# Editing a nanobody against a winged helix-turn-helix domain

The target is a winged helix-turn-helix domain-containing protein from Polyangium.

Target sequence: MPDEVARFIADHITSVEQLEILLLLRSTPEEEWTARAISESLRTSEQSVSRRLADLESGGLVASRPGSAQRVYQYAPATDALRDGVTNLSSAYTELRYKVLDSIFSNPISNLHVYAEGFRFRKDRDG

Starting nanobody, numbered sequentially along its chain: QVQLQESGGGLVQPGGSLRLSCAASGTSASLFFAGWYRQAPGKERELVASIGLIGGISYAESVEGRFTISRDNVKNTLYLQMNSLKPEDTAMYYCRDLLSNSWGQGTQVTVSS

All structures and binding effects described here come from computer prediction, not from laboratory measurement.

## CDR2 and its partners

The starting nanobody is the template, the design to beat, and the first mutant edits its CDR2 with L53->Y/G55->D/G56->L. L53 rests against target L42, the G55 backbone hydrogen-bonds to target E20 and R97, and the G56 backbone also bonds to R97. The mutant's predicted interaction with the target is far weaker than the template's. No reliable pose emerges. An aspartate near target E20 could be repelled, but the edits cannot be judged separately.

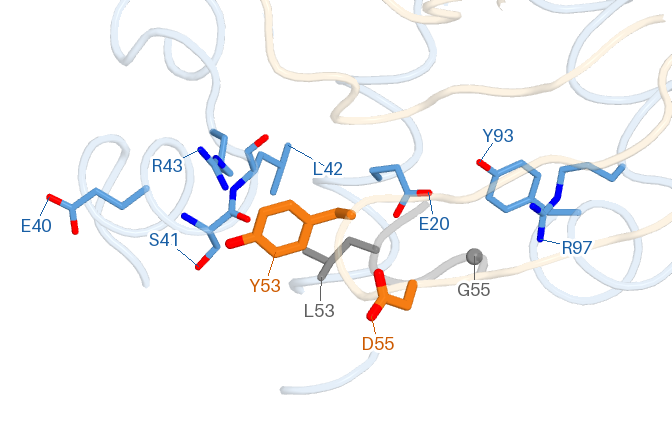
L53->Y/G55->D laid onto the template's pose near target E20, L42 and R97, with old side chains gray, new ones orange and target residues blue. Dashes in these pictures mark polar contacts in a single prediction; some don't hold up in repeat predictions, and the text doesn't count them.

Next comes I54->W/L99->I/N101->V. In CDR2, I54 contacts target L23 and L24 and bonds to E20 through its backbone. In CDR3, L99 lies against target E17 and T44, and N101 against target F105. These edits are predicted to make the nanobody bind much worse. The model cannot place it with confidence. Tryptophan may be too bulky for the isoleucine's space, though the CDR3 edits could also be responsible.

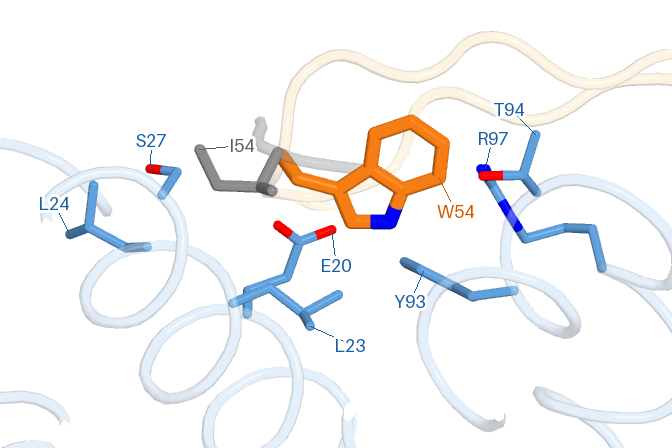
I54->W laid onto the template's pose near target E20, L23 and L24.

G52->Q/R96->K/N101->G changes a CDR2 glycine that grazes target E20 and two CDR3 residues that lean on target F105. The combination is expected to impair binding severely. With no dependable pose, one can only suggest that glutamine crowds the loop or that the smaller CDR3 side chains cover the target's ring poorly.

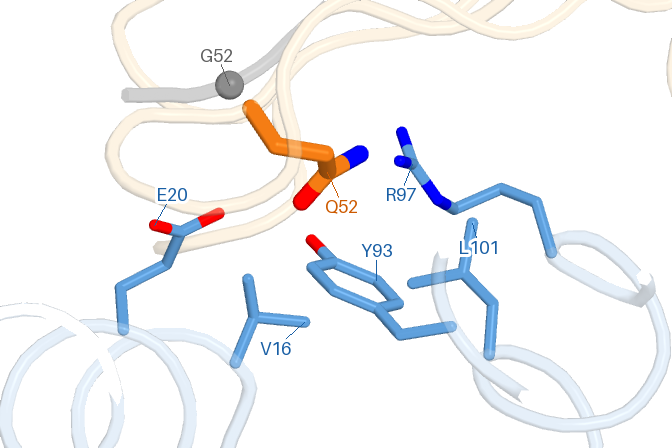
G52->Q laid onto the template's pose near target E20, Y93 and R97.

S50->Q/I54->N/G56->E stays within CDR2. S50 and the G56 backbone hydrogen-bond to target R97, while I54 meets target E20, L23 and L24. With these edits, the modelled association deteriorates sharply. No convincing complex forms, so offering an acid to the target's arginine is not enough here. Asparagine may also be a poor partner for the target's leucines.

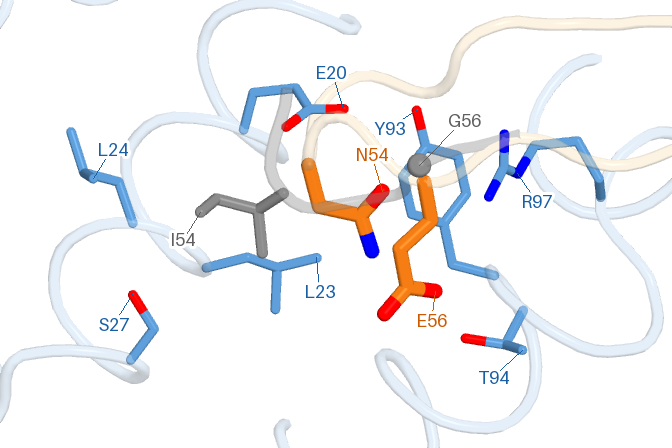
I54->N/G56->E laid onto the template's pose near target L23, L24 and R97.

S50->N alters just the serine that hydrogen-bonds to target R97. This mutant is expected to interact more weakly than the template. It adopts a different pose, in which N50 has no stable contact with the target. Asparagine can form hydrogen bonds too, so the site probably depends on serine's particular size and geometry.

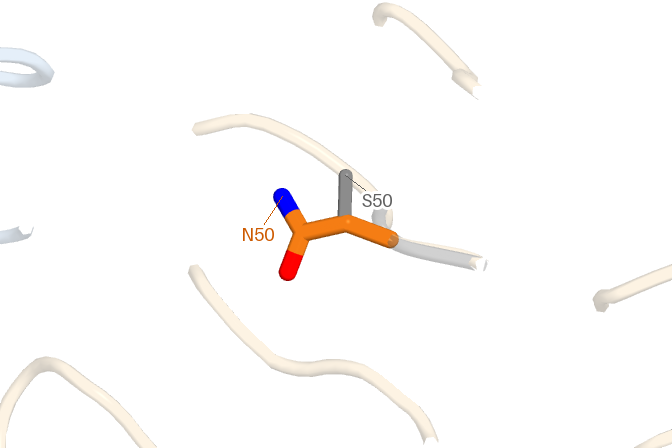
S50->N, with the old binder laid onto the new pose and no target residue near enough to draw.

## CDR1 beside target E20, L42 and R43

F32->T/F33->H/S50->E replaces both CDR1 phenylalanines and that same serine. F32 lies against target L42 and R43, F33 against target V16, E20 and L42, and S50 bonds to target R97. The prediction is that the nanobody binds worse.

The pose shifts, and new polar contacts appear. T32 bonds to the backbone of target L42, H33 bonds to target E20 and Y93, and E50 bonds to target Y93 and forms a salt bridge with R97. However, the backbone bonds from G55 to target E20 and from G56 to target R97 disappear. The new bonds may not repay the cost of stripping water from polar groups and displacing CDR2.

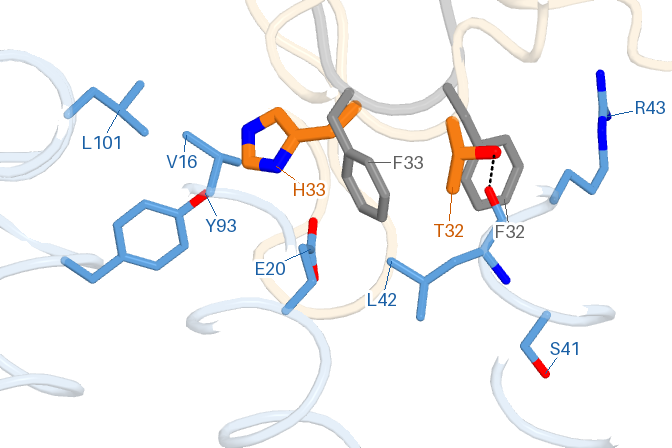
F33->H/F32->T near target V16, E20, L42 and Y93.

F32->M changes only the ring that rests on target L42 and R43. This edit is predicted to improve binding, and the mutant becomes the template. M32 touches the same two residues, so the contacts alone do not explain the gain. A flexible, nonpolar methionine may fit against them more closely than a rigid ring.

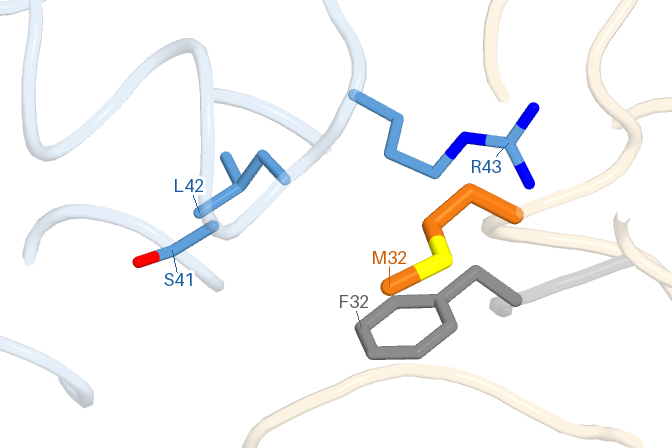
F32->M beside target S41, L42 and R43.

S30->G/F33->V/G56->L is made on this template, in which S30 only brushes target R43, F33 contacts target V16, E20 and L42, and G56 only brushes target R97. The predicted association improves, and all three edits join M32 in the new template.

G30 remains peripheral, V33 packs against target E20, and the L56 backbone bonds to target R97. Binder L53 gains contact with target L24, binder L99 with target V16, and framework N76 bonds to target R43. Meanwhile, binder I54 loses its bond to target E20 and its packing against L23 and L24. A smaller residue at 33 may let the loops resettle, but no single edit can be credited. G56->L also appeared in the first mutant, so it is tolerated here but may not be in every setting.

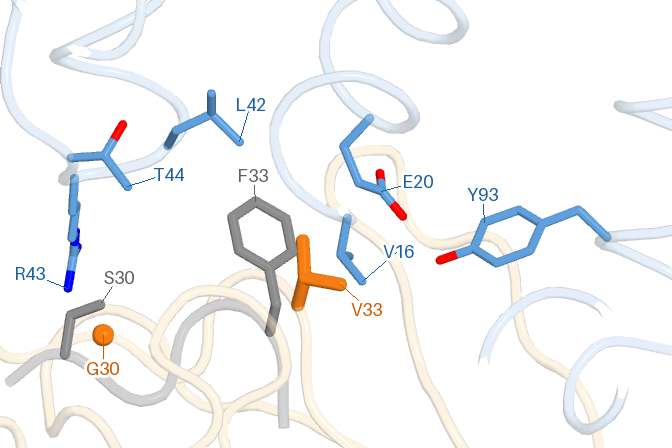
F33->V/S30->G near target V16, E20, L42 and R43.

V33->T swaps a methyl for a hydroxyl on the side chain that rests against target E20. The computed interaction is far weaker than the template's. T33 touches target V16 and E20, binder I54 regains target L24, and binder L99 loses target T44. These small changes hardly account for so large a drop. Since valine and threonine are similar in shape, a plausible cause is a hydroxyl buried without a good partner.

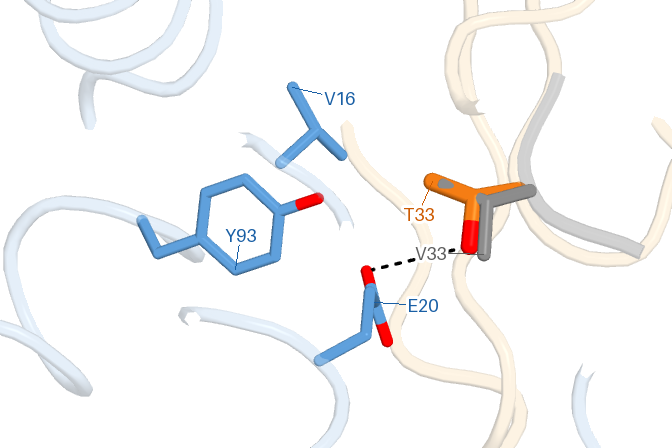
V33->T near target V16, E20 and Y93.

## CDR3 on target L101 and F105, and the neighbouring loops

L98->N edits the CDR3 leucine that sits against target L101 and F105. It is predicted to make the nanobody bind much worse, and no trustworthy pose remains. Because the edit is made alone, the loss belongs to this position. A polar amide is probably a poor cover for this hydrophobic patch.

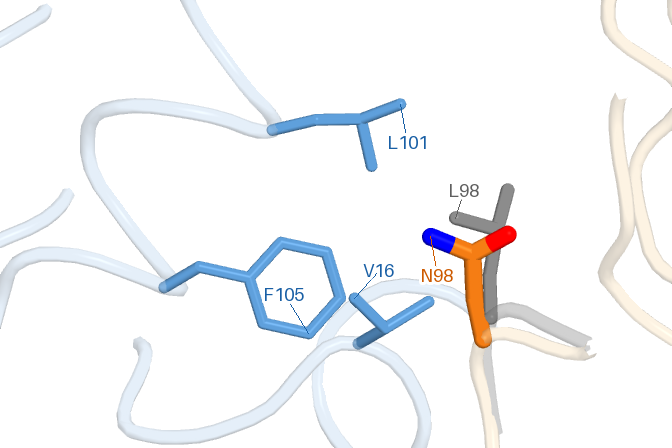
L98->N laid onto the template's pose near target V16, L101 and F105.

S50->G/L98->S/N101->P removes the hydroxyl that bonds to target R97, the leucine on target L101 and F105, and the asparagine on F105. The set is predicted to impair binding greatly. The model finds no settled placement. That fits a need for a nonpolar residue at 98, although the missing hydroxyl or proline's backbone constraint could contribute.

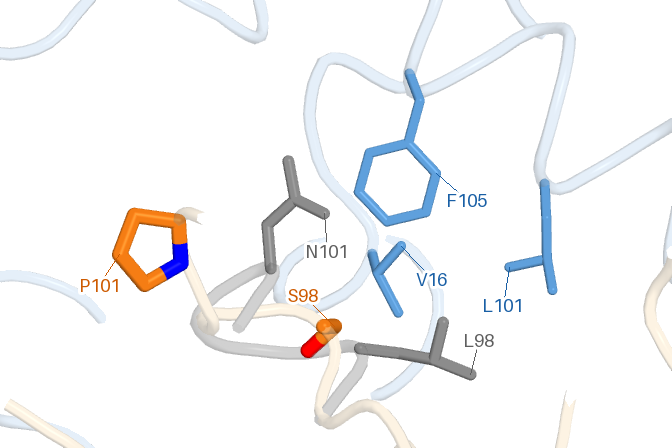
L98->S/N101->P laid onto the template's pose near target L101 and F105.

M32->L/V33->L/I54->F exchanges nonpolar residues in CDR1 and CDR2. M32 contacts target L42 and R43, V33 contacts target E20, and I54 now just skims target L24 and S27. The modelled association deteriorates steeply, leaving no credible pose. All three replacements are hydrophobic, which suggests that shape matters as well, though the offending edit is unknown.

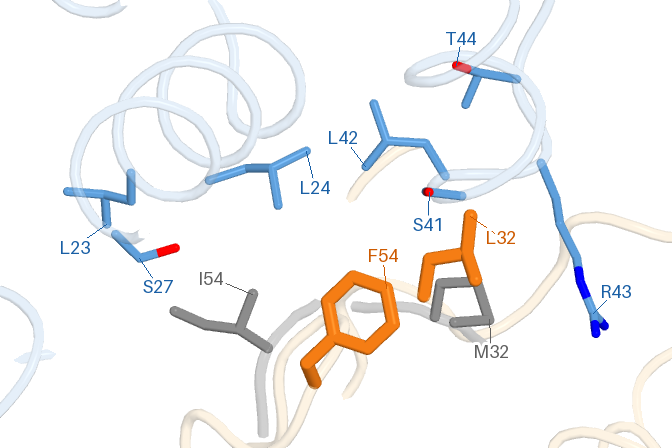
I54->F/M32->L laid onto the template's pose near target L24, S27, L42 and R43.

In S50->T/S58->D/L98->F, the outgoing S50 bonds to target R97, S58 lies against it, and L98 covers target L101 and F105. The expected interaction is much weaker than the template's. F98 keeps the leucine's contacts and adds target V16, but T50 loses the hydrogen bond and D58 barely reaches target R97 and Y98. Binder L53 also loses its backbone bond to target E20 and its contact with S41. The loosening of CDR2 may outweigh anything the larger ring adds.

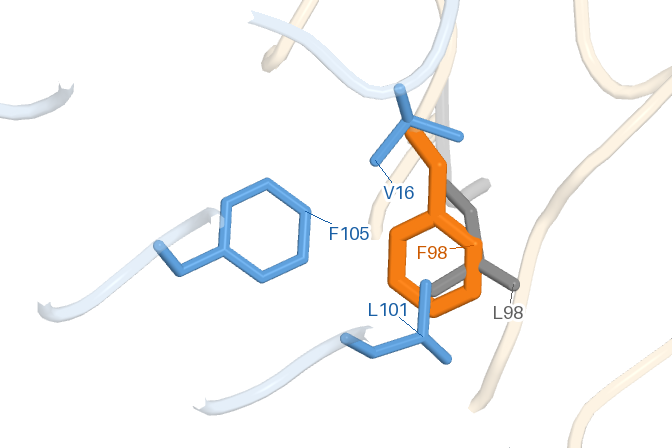
L98->F near target V16, L101 and F105.

## Around target R97 and R43

S50->E/I57->Y/S58->D changes three CDR2 residues around target R97: S50 bonds to it, I57 grazes it and S58 rests on it. The nanobody is predicted to bind far worse. The pose is too uncertain to read. Two acids might complement the arginine, but they could also repel each other or fit badly, and the tyrosine's part is unresolved.

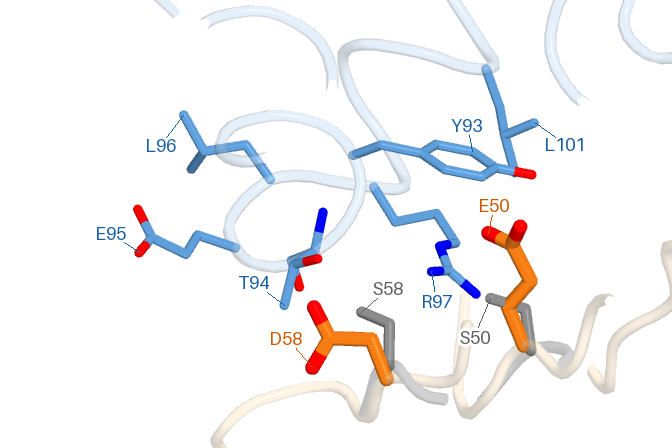
S58->D/S50->E laid onto the template's pose near target Y93, E95 and R97.

S28->Q lengthens a CDR1 residue that lightly touches target R43. It is expected to make little difference to binding, and the template is kept. Q28 holds no lasting contact, while binder I54 picks up target L24. The glutamine likely sits mostly in solvent.

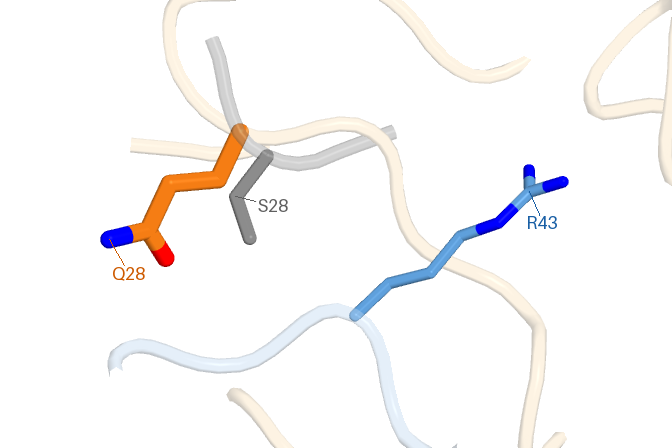
S28->Q near target R43.

G30->P replaces another CDR1 residue at the fringe of target R43. The predicted association seems to hold, and the template again stays. P30 only brushes target L42 and R43, and binder I54 again meets target L24. This edge of the loop appears to accept either a flexible or a constrained backbone.

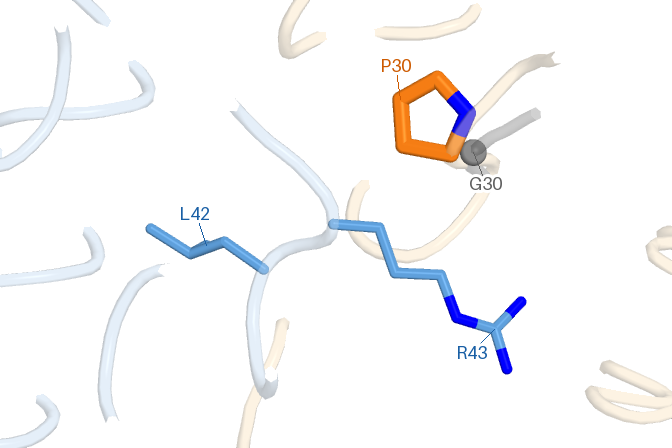
G30->P near target L42 and R43.

L53->F/R96->Y/L98->F introduces three aromatic rings. L53 contacts target L24, S41 and L42 and bonds to E20 through its backbone, R96 leans on target F105, and L98 covers target L101 and F105. The mutant's computed interaction is far weaker than the template's. F53 preserves the old contacts and F98 adds target V16, but Y96 scarcely touches target F105, and binder N101 loses it. Poorer coverage of that ring may be the cause, though no edit is isolated.

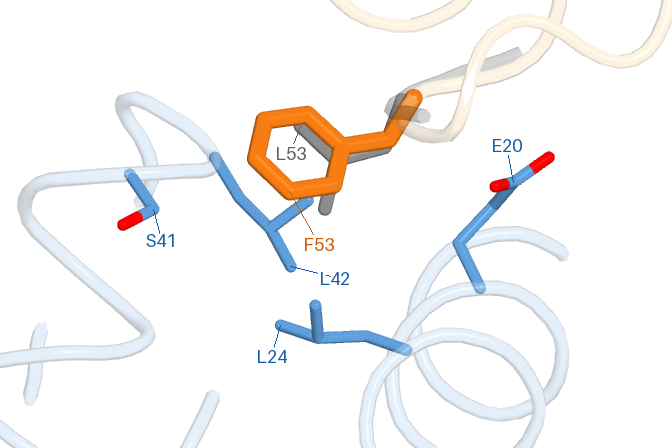
L53->F near target E20, L24, S41 and L42.

## The whole interface

The best design carries S30->G/F32->M/F33->V/G56->L. It is predicted to bind better than the starting nanobody, with a confidently modelled interface.

Its sequence: QVQLQESGGGLVQPGGSLRLSCAASGTSAGLMVAGWYRQAPGKERELVASIGLIGLISYAESVEGRFTISRDNVKNTLYLQMNSLKPEDTAMYYCRDLLSNSWGQGTQVTVSS

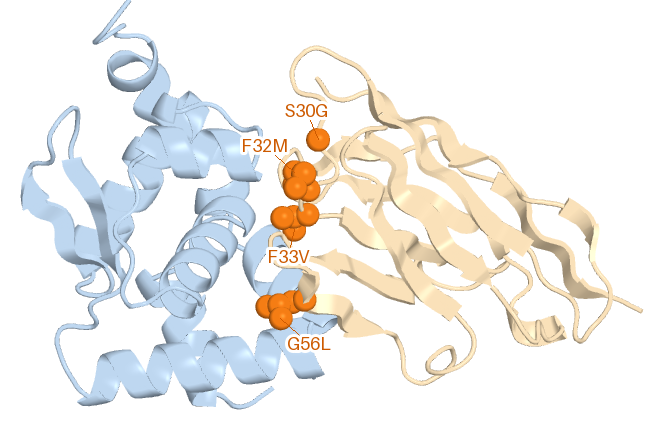
The final complex, with the target pale blue, the binder pale orange and side chains that differ from the start as orange spheres.

The predictions favor nonpolar side chains of suitable shape, anchored by a few hydrogen bonds. On the binder, methionine at 32 suits target L42 and R43, valine at 33 fits against target E20, and leucine at 98 covers target L101 and F105. Binder R96 and N101 also flank F105, and binder L99 spans target V16, E17, L42 and T44, though these were never edited alone.

Target R97 takes hydrogen bonds from binder S50 and the L56 backbone, and every mutant that replaces S50 is predicted to bind worse. Binder L53 packs against target L24, S41 and L42 while its backbone bonds to E20. Framework L47 rests on target R97 and Y98, and framework N73 and N76 bond to target R43.

The predictions argue against polar residues at binder positions 33 and 98 and, less directly, against adding acids or bulky rings to CDR2. Binder positions 28 and 30 tolerate the changes tried. Extra contacts alone are no reason to keep an edit, especially when existing ones to target E20, R97 or F105 are lost.